Researcher: The target is a DUF5085 domain-containing protein from Anaerobacillus.

Target sequence: MKKTMGLELIKDTTEISSENKRVASFIKEHNLDVYDYGVILNSVKEIDFFIEFFQKEDVYDSKYSLFKIEAPEQKSVFTDFGFISNNDNAYLYEELIIPFTTSGNNEKDILTALEQMDEHLVAIDHDTKKTIYFVERYHQQLIEGIANAYNINVIFYL

Starting minibinder: MNIKELIDRAAEESGSVAEVYLRAREEVSELLKDKGRRKKLIAINKIFQELRERFGFDYRDVR

Predicted starting complex, target first:
């Protein structure tokens, strides 16, 4: 999982690019991903540089935080909380989602708790360092309750 | 946009919390028809949160 930012434009990004060659060239030059009204940054660094460009072109609306899912397992509700970009990258809106990891002294208890949590998951990132689980923000207490019932720990927002 | 007013209007014509949700969601979709998908999803989530707070609405009440 990687945190990044989306920049929302005043209308569909493809439409803006067809009307404004400077925007199209900028997106291509910086290899920016796109989806709907959004341009997706590769990292949160130097965001002001990108915002200032879209403001200068008078197409900037707002910014929003994203989780990029690097090794995604999508659950059935995934698209209610995120999207697959035009470059086939999986993203979740940070505003709607809270990630967590699990730990504990007994692996069997962890696996049993995860089986109960599974129906509430939006996605899983099978990151090589650690597995990261994603739920709707208002299910945080539900996940904590399951963890407590099985005497395991959950750590939200990494 | 005032999510509480949207819900109040939807409730005037509804016989259940699920119906309130569906009517409010439809109104939000119309009000935001010229906006991107992100703004619509965030507004729908706010409807859900308000109904949860007011009535104990649960995701399982709407399929």
């Amino acid at each position: 999982m990687k945190k990044t930012m989306g920049l929302e434009l005043i209308k569909d990004t493809t439409e803006i690019s067809s009307e404004n060659k400077r925007v199209a060239s900028f997106i291509k030059e910086h290899n920016l991903d796109v989806y709907d009204y959004g341009v997706i940054l590769n990292s949160v660094k130097e965001i002001d540089f990108f915002i200032e460009f879209f403001q200068k072109e008078d197409v900037y609306d707002s910014k929003y935080s994203l989780f990029k899912i690097e090794a995604p397992e999508q659950k059935s509700v995934f698209t209610d909380f995120g999207f697959i970009s035009n470059n086939d990258n999986a993203y979740l809106y940070e505003e709607l989602i809270i990630p967590f990891t699990t730990s504990g002294n007994n692996e069997k208890d962890i696996l049993t708790a995860l089986e109960q949590m599974d129906e509430h998951l939006v996605a899983i990132d099978h990151d090589t360092k650690k597995t990261i689980y994603f739920v709707e923000r208002y299910h945080q207490q539900l996940i904590e309750g399951i963890a407590n019932a099985y005497n395991i720990n959950v750590i939200f927002y990494l | 946009m005032n999510i509480k007013e949207l819900i109040d209007r939807a409730a005037e014509e509804s016989g259940s919390v699920a119906e309130v949700y569906l009517r409010a969601r439809e109104e939000v979709s119309e009000l935001l028809k010229d906006k991107g998908r992100r703004k619509k999803l965030i507004a729908i989530n706010k409807i859900f949160q308000e109904l949860r707070e007011r009535f104990g609405f649960d995701y399982r009440d709407v399929r």

Modeller: All structures and binding outcomes here come from computed models of the complex rather than from measurements.

Researcher: What happens in the first round, with K46R and R52F in the binder's third helix?

Modeller: K46 has no consistent partner, while R52 lies against target Y138 and hydrogen-bonds to its backbone. The modelled interface improves, and this pair of mutations becomes the current lead. R46 also lacks a partner and F52 only grazes Y138, so the contacts don't explain the gain, and neither mutation can be credited alone.

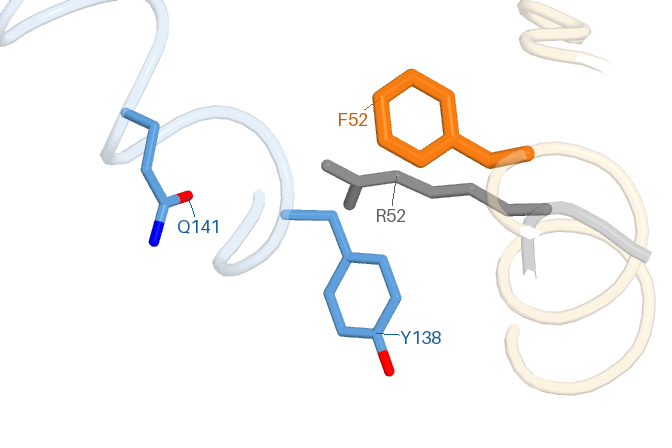
R52F near target Y138 and Q141, with the old side chain gray, the new one orange and target residues blue. In every panel, a dashed line is a polar contact in that particular model; the text counts only contacts that most of the models share.

Researcher: How about G36M with R37K?

Modeller: G36, in the loop before helix 3, brushes target E8, D36 and Y37. R37 rests on target Y35 and hydrogen-bonds to D36 through its own backbone, and to the backbones of T79 and G82. Predicted binding is much weaker, and the variant cannot be placed reliably. The loop may need glycine's flexibility, or lysine may fit poorly, but the effects aren't separable.

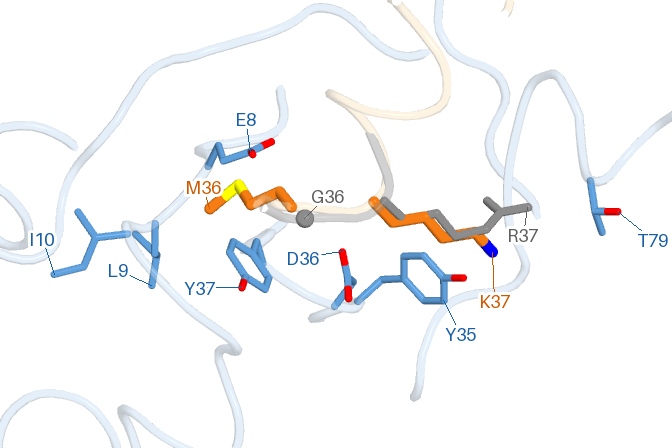
G36M and R37K laid onto the earlier pose, near target E8, Y35, D36, Y37 and T79.

Researcher: And K39N with I42H?

Modeller: In helix 3, K39 touches target E8 and forms a salt bridge with D61, while I42 sits against target E95. The calculation strongly disfavors the pair and gives no trustworthy binding arrangement. Removing a positive charge beside this acidic patch is a plausible cause, though the histidine could also contribute.

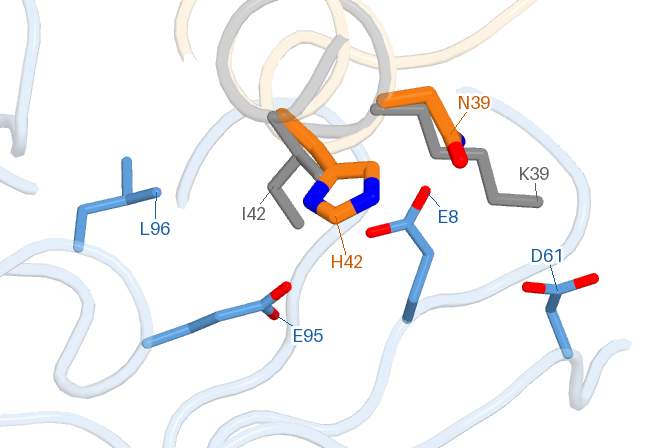
K39N and I42H laid onto the earlier pose, near target E8, D61, E95 and L96.

Researcher: What does R37N do alone?

Modeller: It replaces the arginine that contacts target Y35, D36, T79 and G82. Computed binding is about level, so the current lead keeps R37. N37 preserves the Y35 contact and the backbone bond to D36. In the binder's tail loop, Y59 gains contact with target V77, and R60 bonds to the backbone of target L121. The bonds to T79 and G82 may be dispensable, or offset by these gains.

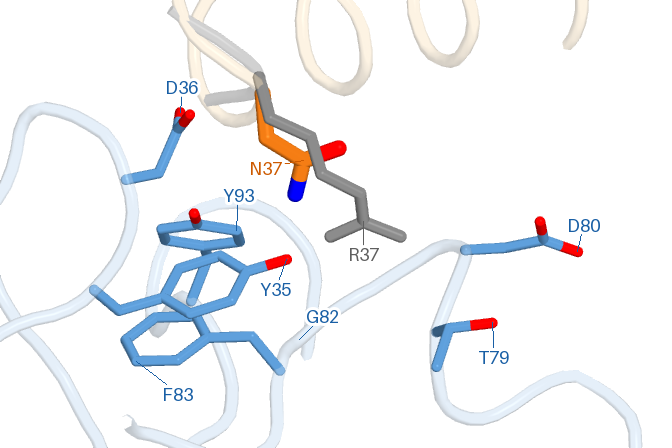
R37N among target Y35, D36, T79 and G82.

Researcher: What about F48N, further along helix 3?

Modeller: F48 leans on target Y138. Predicted affinity is much higher with asparagine, and F48N joins the current lead. N48 still touches Y138, while binder Y59 gains target V77 and binder R60 bonds to the backbone of target L121. A smaller, polar residue may let the tail settle better. However, R37N adds the same tail contacts without benefit, so they aren't a full explanation.

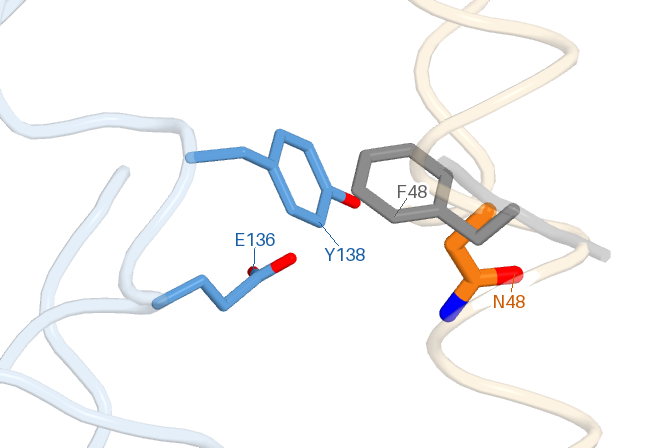
F48N beside target E136 and Y138.

Researcher: How does L41A fare?

Modeller: L41, in helix 3, nestles against target D80 and Y93. Predicted binding hardly changes, and leucine stays. Alanine keeps only Y93. Binder R37 adds contacts with target Y35 and D36, and binder I42 with target L96, while the tail loses some with target V77, F81 and H120. These shifts may cancel out.

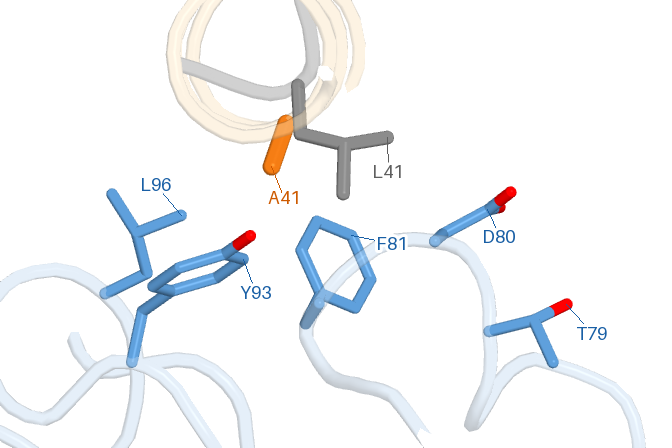
L41A among target D80, F81, Y93 and L96.

Researcher: What follows from R60W in the tail?

Modeller: R60 lies against target V77 and H120, hydrogen-bonds to the backbones of E119, H120 and L121, and forms a salt bridge with E136. The modelled interface deteriorates, so arginine remains. Tryptophan touches target V77, F81, H120, V122 and H139 and hydrogen-bonds to E136. Binder N45 and D58 gain hydrogen bonds too, but binder Y59 leaves V77 and F81. The new packing apparently cannot replace arginine's charge and its bonds to the target backbone.

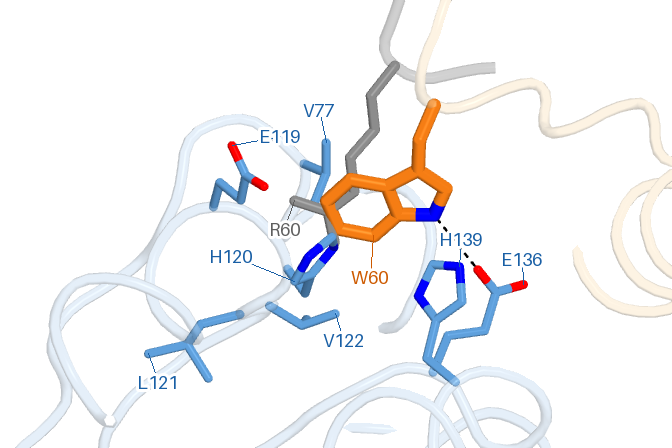
R60W among target V77, E119, H120, L121, V122, E136 and H139.

Researcher: And N48F together with R60N?

Modeller: N48 touches target Y138, and R60 holds that network around target H120 and E136. Computed binding drops steeply, leaving no dependable placement for the binder. Restoring phenylalanine undoes an earlier gain, and asparagine is probably too short to stand in for R60, but this round can't apportion the loss.

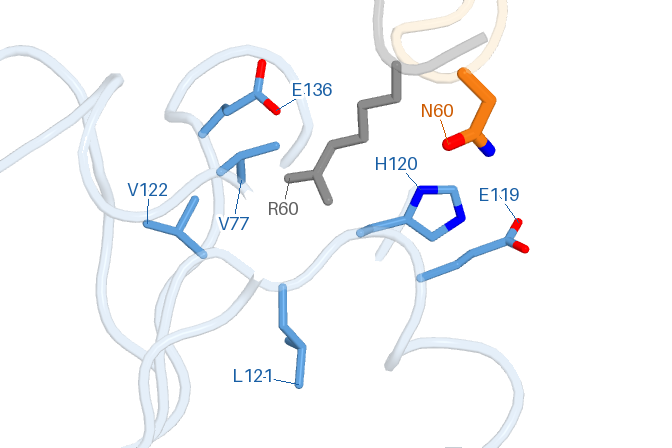
R60N laid onto the earlier pose, near target E119, H120, L121 and E136.

Researcher: What happens with L41F?

Modeller: The leucine contacts target D80 and Y93. Phenylalanine is disfavored by the calculation, so the current lead stands. F41 keeps D80 but loses Y93. Since alanine keeps Y93 and is tolerated, the ring may be too bulky to sit against that tyrosine.

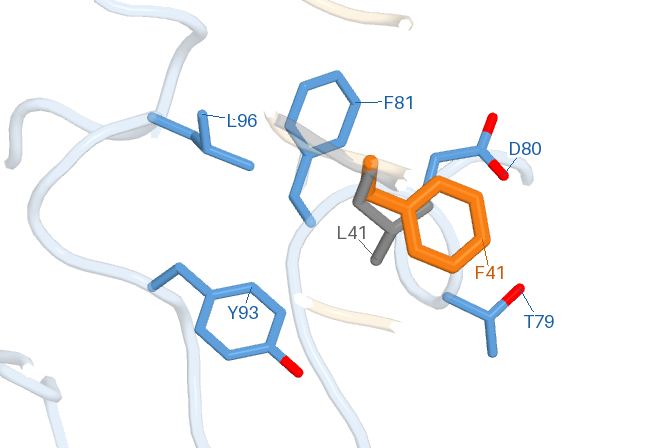
L41F near target D80, F81 and Y93.

Researcher: How about K35M, in the loop before helix 3?

Modeller: K35 makes only glancing contact with target Y37. Predicted binding is stronger, and K35M is carried into the current lead. Methionine likewise just skims Y37. Elsewhere, binder Y59 trades its hydrogen bond to target E136 for packing and a hydrogen bond with target D80. The benefit may be indirect, as the local contacts don't account for it.

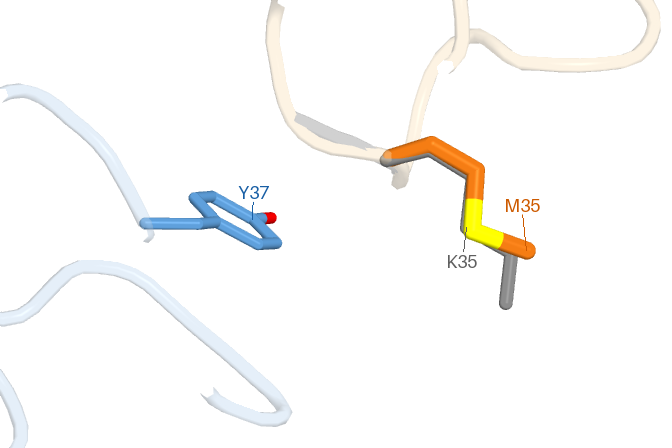
K35M beside target Y37.

Researcher: What does R63N do at the binder's C-terminus?

Modeller: R63 bonds to the backbone of target S76, rests on V77 and forms a salt bridge with D80. Predicted affinity is essentially unchanged, and the current lead retains R63. N63 has no persistent contact, which suggests that the arginine's interactions add little, perhaps because pinning down a flexible chain end has its own cost.

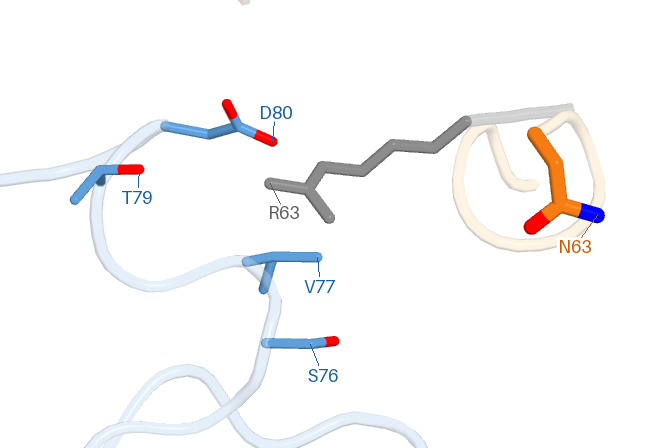
R63N near target S76, V77 and D80.

Researcher: And K39H combined with R60N?

Modeller: K39 meets target E8 and D61, while R60 engages target V77, E119 through L121, and E136. The modelled interface deteriorates sharply. H39 hydrogen-bonds to E8 but has no bridge to D61, and N60 merely brushes V77 and E119. Binder Y59 also switches from target D80 to E136. Losing the salt bridges and backbone bonds probably matters, though each mutation's share is unclear.

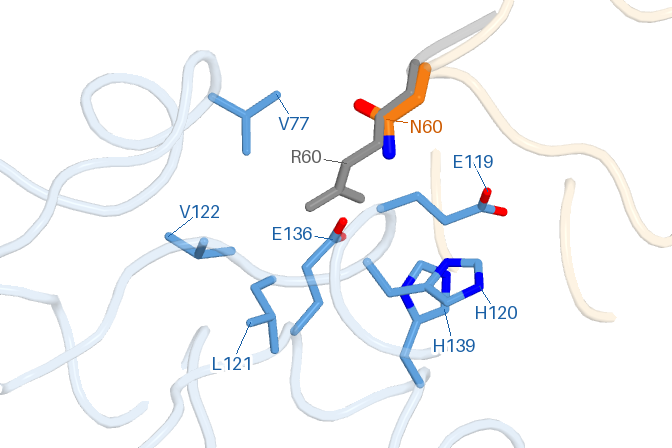
R60N among target V77, E119, H120 and E136.

Researcher: What about R60N by itself?

Modeller: Here only the arginine bridging to target E136 and bonding to the backbone around H120 is replaced. Predicted affinity is far lower. N60 scarcely reaches target V77 and E136, and binder F52, Y59 and R63 lose contacts as well. This mutation alone suffices for a large computed loss, probably because asparagine lacks both the reach and the charge to anchor the tail.

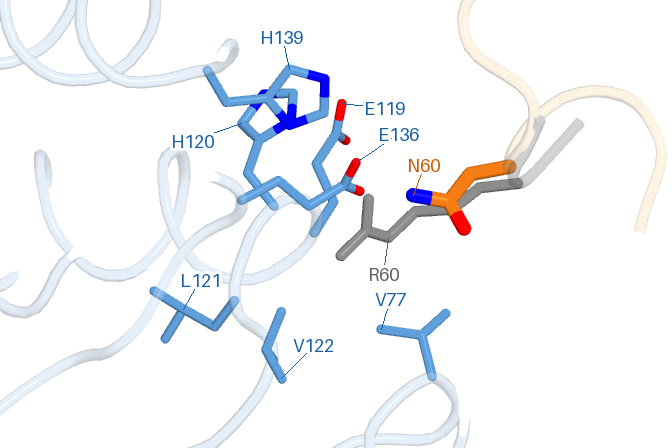
R60N with target V77, H120, L121, E136 and H139.

Researcher: How does L41F fare now that the binder carries M35?

Modeller: L41 still sits against target D80 and Y93. Computed binding goes down again, and F41 again keeps only D80. Binder R37 gains contacts with target Y35 and D36, while binder Y59 moves from target D80 to E136. The repeated loss of Y93 supports the idea that the ring fits poorly.

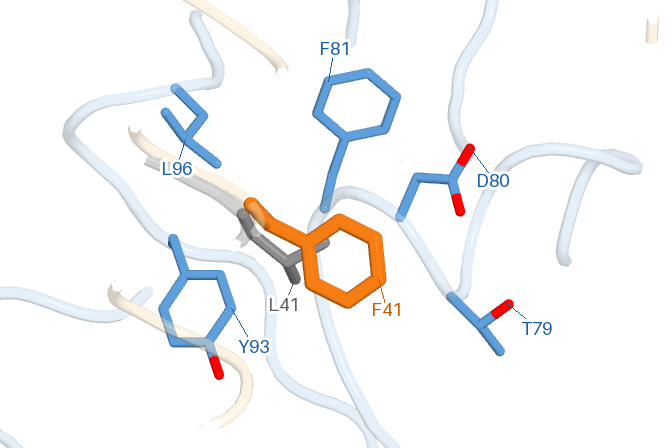
L41F among target T79, D80, Y93 and L96.

Researcher: What comes of M35Y with Y59N?

Modeller: M35 grazes target Y37. Y59 lies against target D80 and F81 and hydrogen-bonds to D80. This pair is heavily disfavored by the calculation. The binder's new Y35 remains peripheral, N59 has no stable partner, and binder R63 loses its bond to target S76. Removing the ring and hydroxyl at position 59 seems the likelier cause, although no variant isolates it.

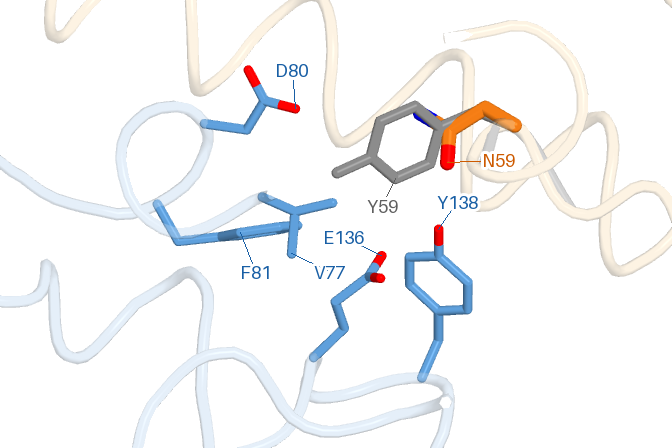
Y59N near target V77, D80, F81 and E136.

Researcher: And N45R with N48W, both in helix 3?

Modeller: N45 touches target L96, and N48 touches target Y138. Predicted binding becomes far weaker. R45 contacts target D80, F81 and L96 and bonds to the D80 backbone, but W48 finds no lasting partner. Binder L41 loses target Y93, binder F52 loses target H139, and binder Y59 shifts its hydrogen bond to target E136. The larger side chains may displace their neighbours, and either or both could be responsible.

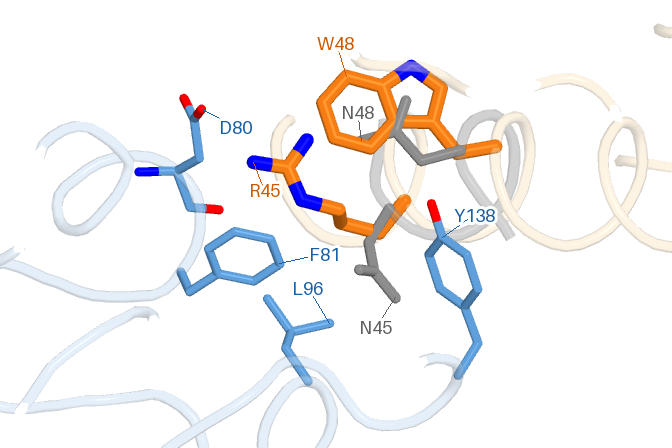
N45R and N48W near target D80, F81, L96 and Y138.

Researcher: Which design is best overall?

Modeller: The one carrying K35M, K46R, F48N and R52F. Its predicted binding is much stronger than the starting design's, and its interface is modelled with confidence.

Final sequence: MNIKELIDRAAEESGSVAEVYLRAREEVSELLKDMGRRKKLIAINRINQELFERFGFDYRDVR

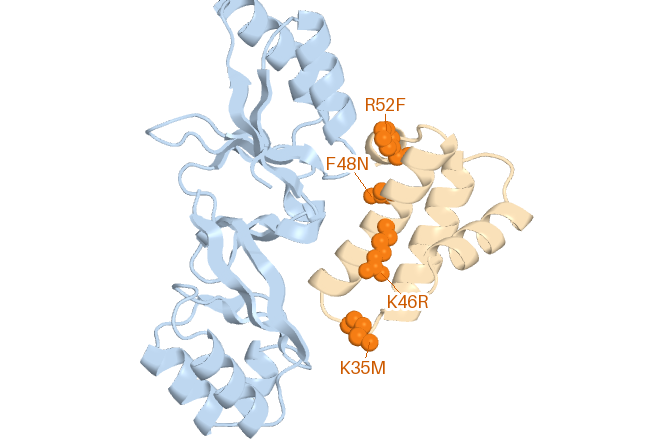
The whole final complex, with the target pale blue, the binder pale orange and side chains that differ from the start as orange spheres.

Researcher: What does this target want from a binder?

Modeller: The predictions favor an interface shared between helix 3 and the tail. The clearest preference is for arginine at binder position 60, whose long, charged side chain reaches target E136 and the backbone from E119 to L121. Beside it, tyrosine at 59 suits target D80 and F81, though that evidence comes from paired mutations.

Along the helix, the favored design sets positive R38 and K39 against target E8, D61 and E95, although R38 is never varied and K39 never alone. Binder position 41 does best with an aliphatic residue touching target Y93, and position 48 with compact, polar asparagine beside target Y138. Methionine is favored over lysine at binder position 35, as is R46 with F52 over the original pair, without clear structural reasons. Binder positions 37 and 63 tolerate asparagine.

The calculations argue against replacing R60 or putting bulky aromatics at 41 or 48. With less certainty about the individual residues, they also favor keeping the binder's G36, K39, I42, N45 and Y59.